The target is a DUF2515 family protein from Peribacillus butanolivorans.

Target sequence: MPEETALVKSVRTETAAMNRNNVTRTQAYLSYYRRNPEVHWSFLAHMVSRNGGYHMTDLKSSSMTHLFSKEDRQKFFFFLERANSSVFADSFPQLLLYEHSKRRKFPFRKFLQIFHISRFIAPIWESFLNEPHSPL

Starting minibinder sequence: DEIIKELKELVEQARNLLDDFESGDSSDHLFGYAAKLADIVDKFLEKVKKYASSGDSSDEETEEELRKLLKQLLKAIEKMLEILDKRD

Computed backbone of the complex, before any changes:
């Protein structure tokens, strides 16, 4: 199990390094998709937050500043940032483990059982892995 | 009035989401609930943006109702943040 422990630590460290703000998270998802195109953008949106960066920018727009106080807009911004960070921290290590399993051909499904995958995400992975194009 | 009805439905969804979380025993689903609430917030903000862009957004009664609904949504957000903070 030392190899599995080292892998888990590695993916968590890499995830934390990319989980700084919506810009770095978006870049991480985009870079991941370019390396793993079989993991469709719609699938990534299904697993992880689809929002945040777009609406967080809109909170500064003139139409929003007219309707809502600065304090209220800041609360929306803080929540959306916190939610996006939390979803990324949960889901991105799973994406990295999938990528590693393709290169090293270890049993990804068995590894998911050890990694404590949330019940929200587990059915999404099963749907993806049962598709005919999946290398695993 | 149509936008107010739609926004009231979104606020209701946010409240029901938190009630479901509190009544359940699915602590391993916390990030899923946060993601769903963020989706509700995004839909709320998108509808407000469309209203503000429509060119007839100066109705003071409508704007006051929008602010009232915003405050209700913020209560749900504050509760979710409190729950997330306890996990940390």
């Amino acid at each position: 199990m030392p190899e599995e422990t080292a892998l888990v630590k590695s993916v968590r460290t890499e995830t934390a390094a990319m989980n700084r703000n919506n810009v770095t998270r978006t870049q991480a998802y985009l870079s991941y998709y370019r390396r793993n195109p079989e993991v469709h953008w719609s699938f990534l949106a299904h697993m992880v937050s689809r929002n945040g960066g777009y609406h967080m920018t809109d909170l500064k727009s003139s139409s929003m500043t007219h309707l809502f106080s600065k304090e209220d807009r800041q609360k929306f911004f803080f929540f959306l940032e916190r939610a996006n960070s939390s979803v990324f921290a949960d889901s991105f290590p799973q994406l990295l483990l999938y990528e590693h399993s393709k290169r090293r051909k270890f049993p990804f499904r068995k590894f998911l059982q050890i990694f404590h995958i949330s019940r929200f995400i587990a059915p999404i992975w099963e749907s993806f892995l049962n598709e005919p194009h999946s290398p695993l | 009035d149509e936008i107010i009805k739609e926004l009231k439905e979104l606020v209701e969804q946010a409240r029901n989401l938190l009630d479901d979380f509190e009544s359940g025993d699915s602590s391993d689903h916390l990030f899923g609930y946060a993601a769903k609430l963020a989706d509700i917030v995004d839909k709320f903000l998108e509808k407000v943006k469309k209203y503000a862009s429509s060119g007839d957004s100066s109705d003071e009664e409508t704007e006051e109702e929008l602010r009232k609904l915003l405050k209700q949504l913020l209560k749900a957000i504050e509760k979710m943040l409190e729950i997330l903070d306890k996990r940390d």

Every structure and outcome here was computed rather than measured, so the effects are unverified predictions.

With L70A and I77Q in the binder's third helix, predicted binding rose over the starting design, making this mutant the incumbent. L70 had rested against target F68, D72 and F76, and the smaller alanine kept only F68. Q77 retained isoleucine's contacts with target F76 and F79 and added a hydrogen bond to the K75 backbone. That bond may have helped, though neither edit was tested alone.

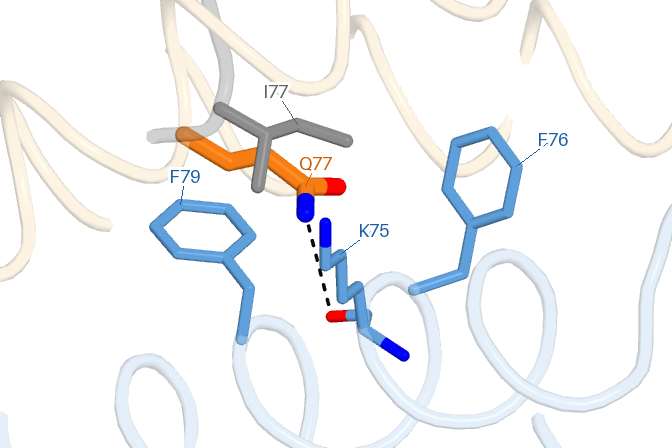
I77Q beside target K75, F76 and F79, with the old side chain gray, the new one orange and target residues blue. Each close-up shows one of several predicted models, with close polar atoms joined by dashes; the text follows the consensus of the predictions, so the two can differ.

As a variant of the incumbent, L45Y with Q77A was a much weaker predicted binder. L45, in the binder's second helix, had sat against target L59 and F76. Tyrosine reached H55, D58 and M64 and hydrogen-bonded to the D58 backbone, but left F76. A77 also gave up target F76, along with the bond to K75. The new contacts probably could not replace the hydrophobic fit around F76.

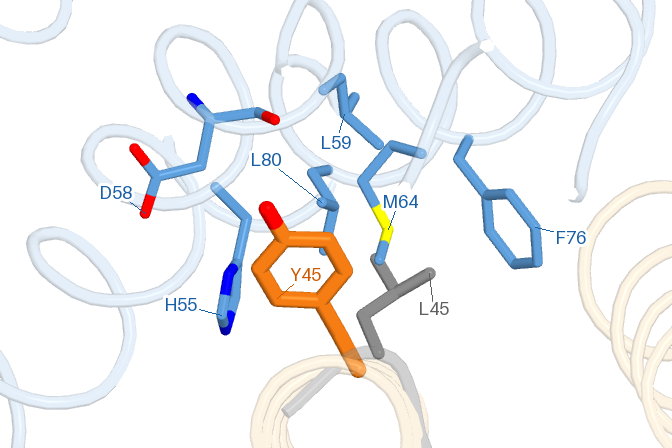
L45Y among target H55, D58, L59, M64, F76 and L80.

After F31N and A52L, predicted affinity held, and the incumbent stayed. Asparagine touched target S86 and D90 just as phenylalanine had, suggesting that this polar patch did not need a ring. L52 made firmer contact with target S63 than alanine, to no evident benefit.

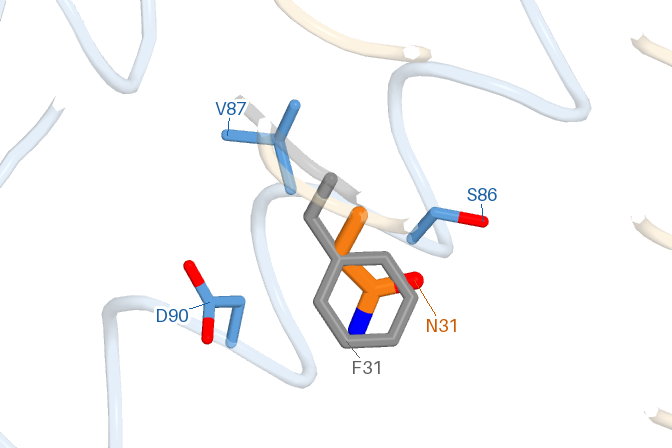
F31N near target S86, V87 and D90.

The computed effect of H29D and D42M on binding was roughly null. Binder H29 had leaned on target S118, whereas aspartate formed a salt bridge and a backbone hydrogen bond with R119. M42 traded a salt bridge with target R50 for packing against R50, G52, H55 and L80. Either the changes offset each other or neither mattered much.

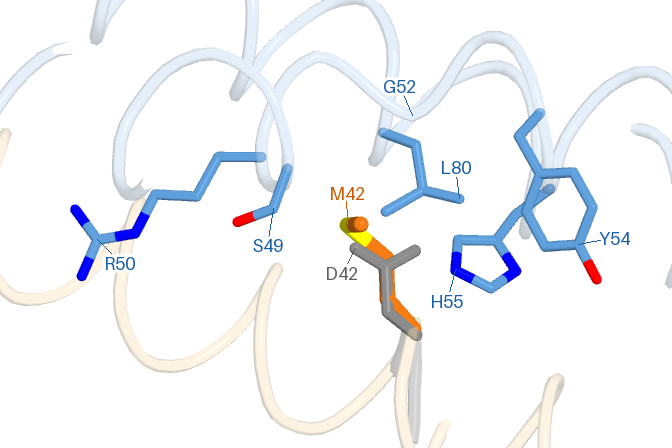
D42M with target R50, G52, H55 and L80.

Modelled binding deteriorated sharply after E63Y and L73Y, both in the third helix. Y63 still lay against target L67 and now against H66, but glutamate's hydrogen bond to H66 was gone. Y73 pressed against target F76, which leucine had only grazed, and binder D88 lost its salt bridge to target R82. The missing polar contacts or the added bulk could explain the drop.

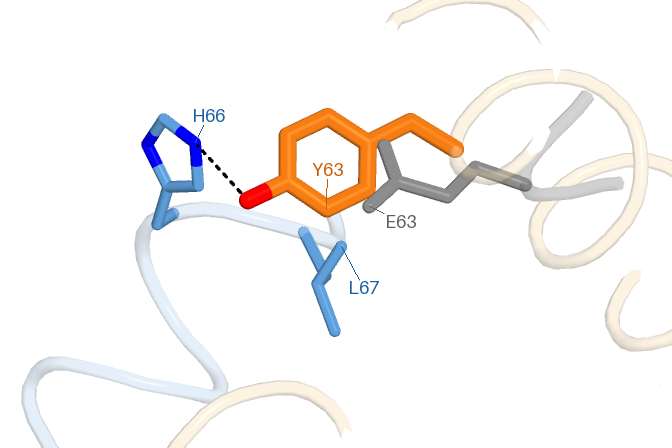
E63Y next to target H66 and L67.

With A34S and A38R in the second helix, predicted binding stayed level, and neither was kept. S34 was as marginal at the interface as alanine. R38 reached much farther than A38, touching target S49 and A83 and hydrogen-bonding to N84, yet the pair brought no clear gain.

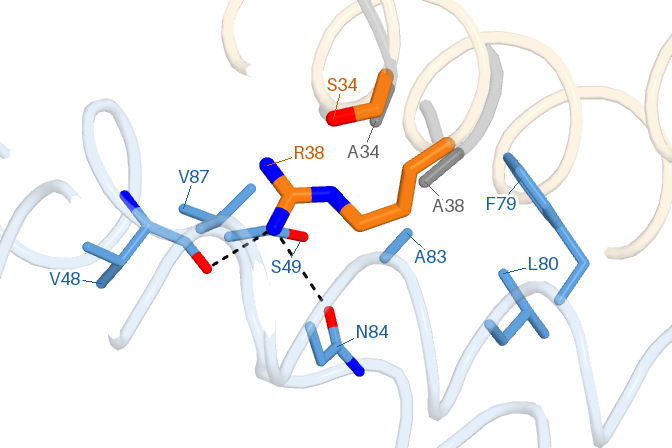
A38R and A34S near target S49, F79, A83 and N84.

Carrying H29D and V41T, the next mutant was predicted to bind about as well as the incumbent. D29 again paired with target R119. Threonine, shaped much like valine, kept target F76 and L80 but lost F79, while binder Q77 lost its bond to target K75. That bond was therefore probably not essential by itself.

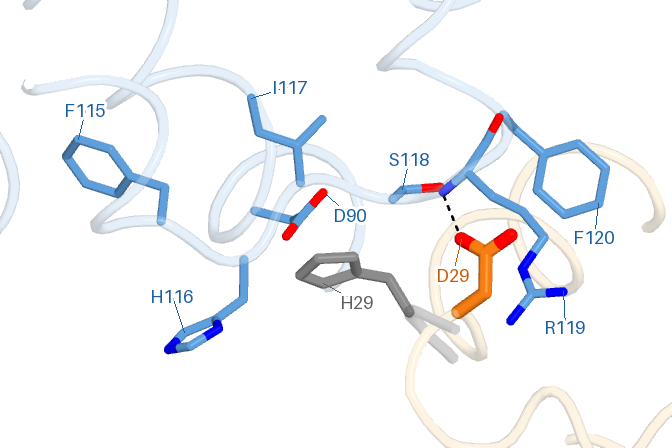
H29D beside target S118, R119 and F120.

As a result of A34V, A38R and D42Y, predicted affinity increased, and all three passed into the new incumbent. V34 settled against target A83, which alanine had barely reached. R38 also touched A83 and hydrogen-bonded to N84. Y42 exchanged the salt bridge with target R50 for packing against R50 and Y54. Since A38R had been neutral alongside A34S, the gain plausibly required the valine, the tyrosine or their combination with arginine.

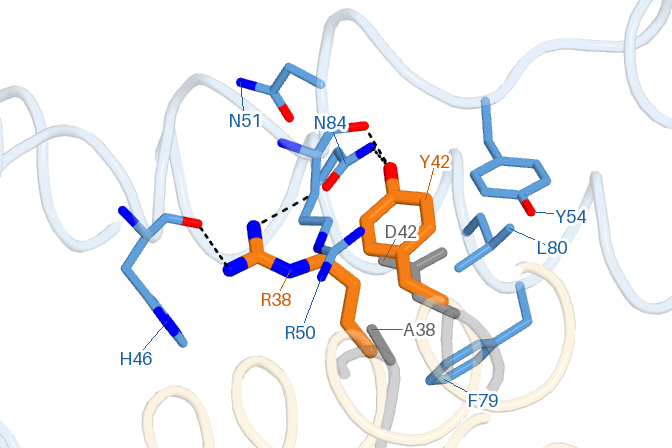
A38R and D42Y with target R50, Y54, F79, L80 and N84.

H29D with L84M had no clear effect on predicted binding. Binder H29 already hydrogen-bonded to the target R119 backbone, so aspartate mainly added a salt bridge. M84, near the end of the third helix, lay against target R82 as leucine had, apparently an even swap.

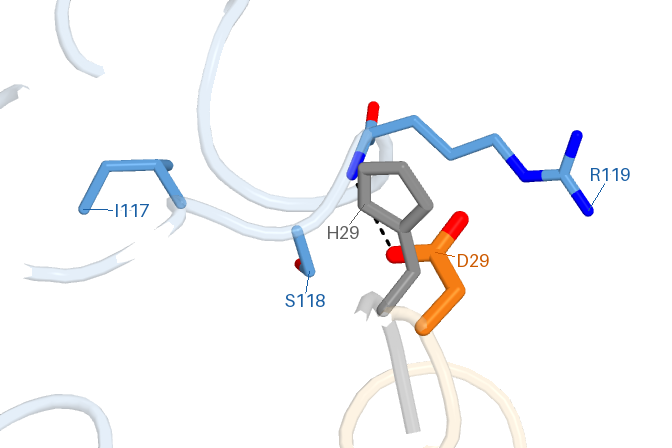
H29D near target I117, S118 and R119.

Predicted binding deteriorated after L37E, D39P and L74Y. E37 put a charge against target F79, where leucine had offered a nonpolar surface. P39 lost aspartate's faint contact with target R50 and may have strained the second helix. Y74 kept leucine's contacts with target D72, K75 and F76 and added a hydrogen bond to D72. Elsewhere, binder E63 lost its bond to target H66. The charge and the proline were plausible culprits, but neither was isolated.

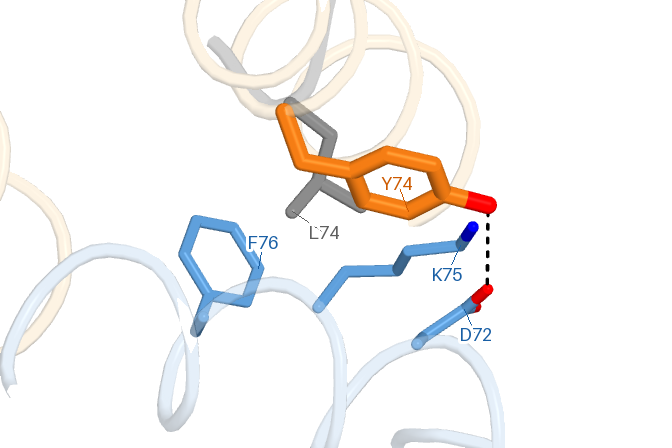
L74Y against target D72, K75 and F76.

With D28G and H29D in place, modelled binding stayed level. Glycine removed binder D28's contact with target H116, while D29 added its salt bridge to R119. This end of the second helix seemed tolerant of change.

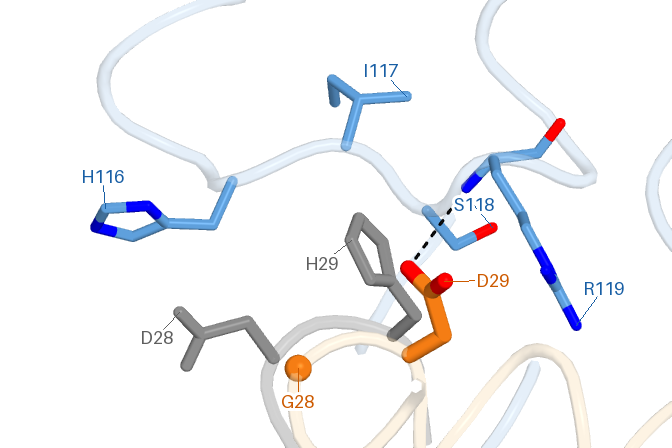
H29D and D28G near target H116, S118 and R119.

The mutant with H29D and K36Q was also about the incumbent's equal in predicted binding. D29 kept the bond to the target R119 backbone and touched F120 in place of S118, this time without a salt bridge. Q36 drew away from target F120, which lysine had lain against, so that contact probably contributed little.

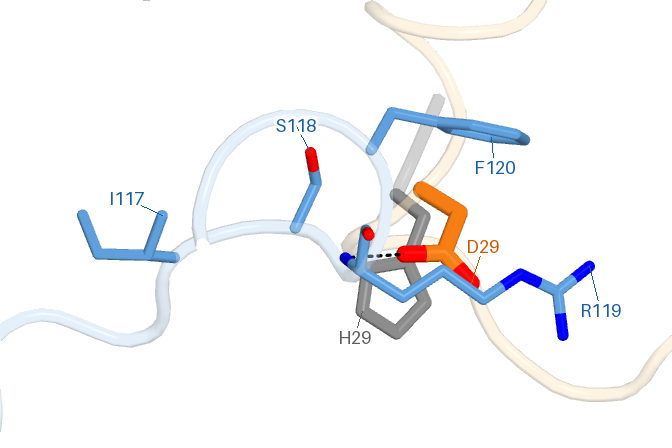
H29D with target S118, R119 and F120.

Following A35P and L66E, predicted affinity increased, and this mutant became the incumbent. P35 packed against target V87, which alanine had only brushed, and E66 touched target L67 as leucine had. Binder Y42 moved from target Y54 to G52 and H55, binder E46 also met H55, and binder K36 left target F120. Proline usually disfavors helices, but here its compact ring may have suited V87 or helped reseat the second helix. The contacts did not explain any contribution from E66.

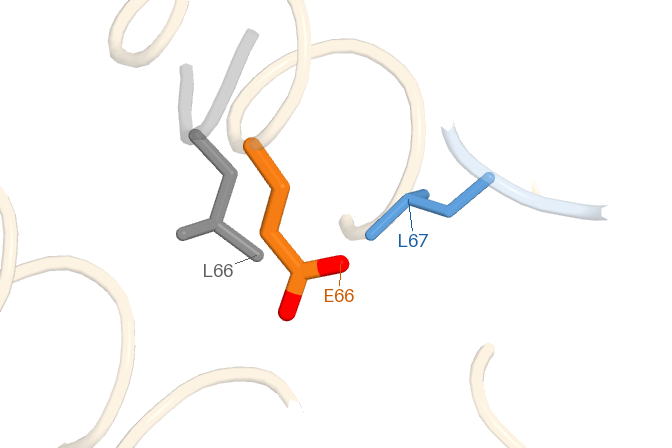
L66E beside target L67.

The computed effect of R38N and L45V on binding was strongly unfavorable, and the binder shifted on the target. N38 lost arginine's contact with target A83 and its hydrogen bond to N84, touching F79 instead. V45 moved from target L59 and F76 to M64 and L67. Binder P35 came off target V87, and binder L37 and V41 came off F79. Shortening both side chains probably removed anchors that had positioned the helix.

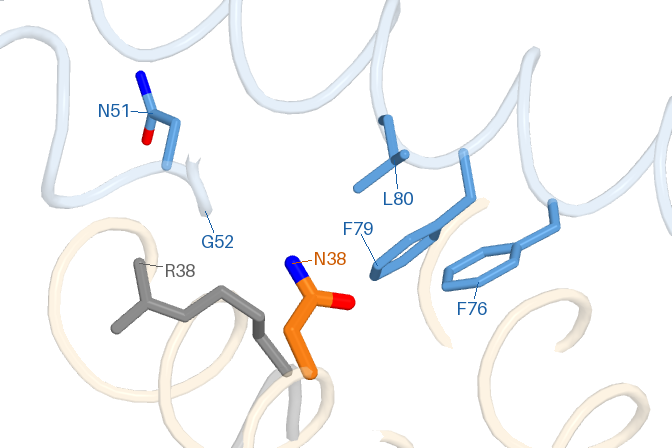
R38N near target F76, F79 and L80, with the old binder laid onto the new pose.

Modelled binding deteriorated greatly after G32L, V41M and A52Y. L32 gained contact with target F120 and Y52 with H66, where the smaller residues had hardly engaged the target. M41 kept target F76 and L80 but lost F79. Binder V48 also left target F68, and binder Q77 lost its bond to target K75. V41T had shed the same F79 and K75 contacts without a clear cost, so crowding from the larger side chains seemed a likelier cause.

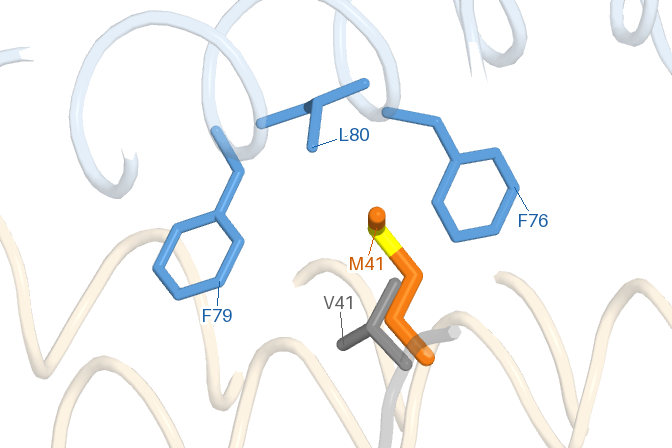
V41M against target F76, F79 and L80.

With E46A and E63Q in place, predicted binding fell. A46 was too short to maintain glutamate's contact with target H55. Q63 stayed against target L67 but, like Y63 earlier, made no hydrogen bond to H66. Both edits removed an acid beside a target histidine, and either could have mattered.

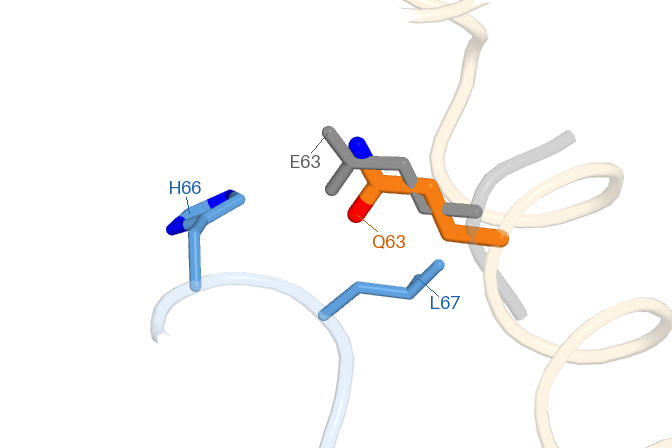
E63Q next to target H66 and L67.

As a variant of the incumbent, Y42N with E66I was a weaker predicted binder. Y42 had spanned target G52, H55 and L80 and hydrogen-bonded to N84, whereas asparagine reached only H55. I66 touched target F68 instead of L67, and binder R67 lost its own contact with F68. Losing tyrosine's reach was the simplest explanation, though the isoleucine may have contributed.

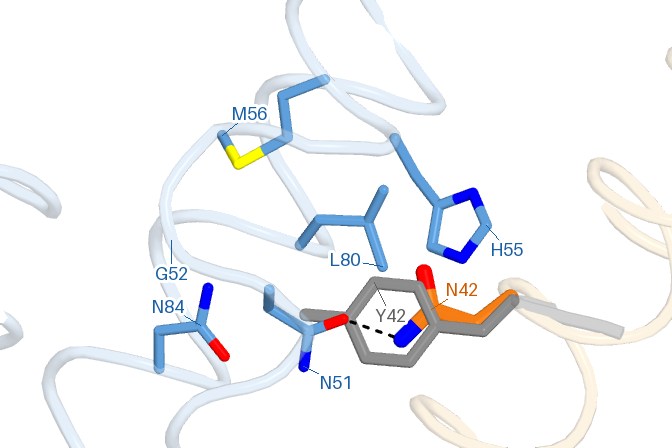
Y42N among target G52, H55, L80 and N84.

As a result of D28Q, P35W and R87N, predicted affinity decreased. Q28 gave up the salt bridge that D28 now made with target R119, although binder D20 formed one instead. W35 kept target V87 and added H46, F120, I121 and I124. Position 87, in the binder's tail, had no lasting target contact before or after. The contacts did not clearly explain the decline, but tryptophan's larger footprint was no guarantee of a better fit.

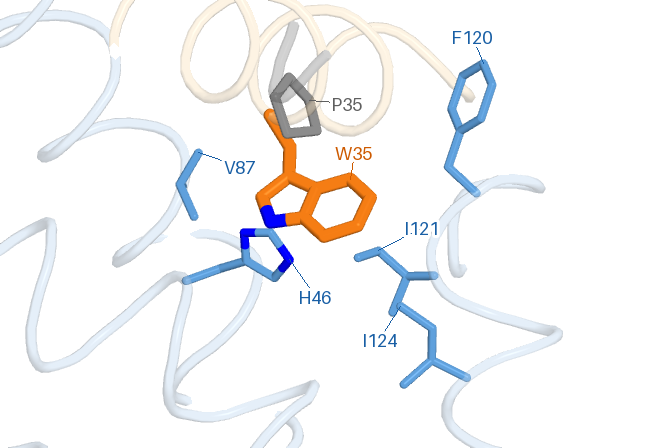
P35W with target H46, V87, F120, I121 and I124.

The best design overall was the incumbent established by A35P and L66E, which also carried A34V, A38R, D42Y, L70A and I77Q. It was predicted to bind far better than the start, with a confidently modelled interface.

Final sequence: DEIIKELKELVEQARNLLDDFESGDSSDHLFGYVPKLRDIVYKFLEKVKKYASSGDSSDEETEEEERKLAKQLLKAQEKMLEILDKRD

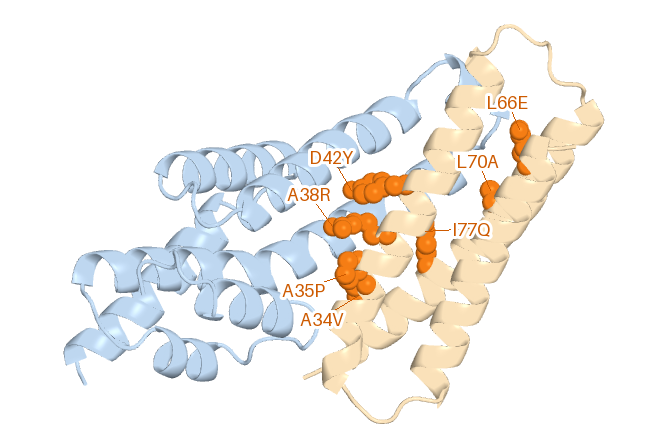
The final complex, with the target pale blue, the binder pale orange and side chains that differ from the start as orange spheres.

The predictions favor a binder that covers the target's hydrophobic patch of F76, F79 and L80 with moderately sized side chains: L37, V41 and L45 from the second helix, and L74, M80 and L81 from the third. They favor a small residue at binder position 70 together with Q77, which can both pack and hydrogen-bond. Beside this core, compact V34 and P35 suit target A83 and V87, while the long R38 and Y42 reach target N84. At the rim, the favored design keeps binder E46 and E63 beside target H55 and H66, plus salt bridges from binder K49, K71, E78 and D85 to target D58, D72, K75 and R82.

Because the edits came in groups, these preferences remain inferences. The predictions argue against replacing binder L45, shortening R38 or Y42 to asparagine, removing the acid at 63, or combining a charge at 37 with proline at 39. Mutants with large aromatics at 35, 52, 73 or 74 also fared worse despite new contacts, and pairing binder D29 with target R119 never brought a clear predicted gain.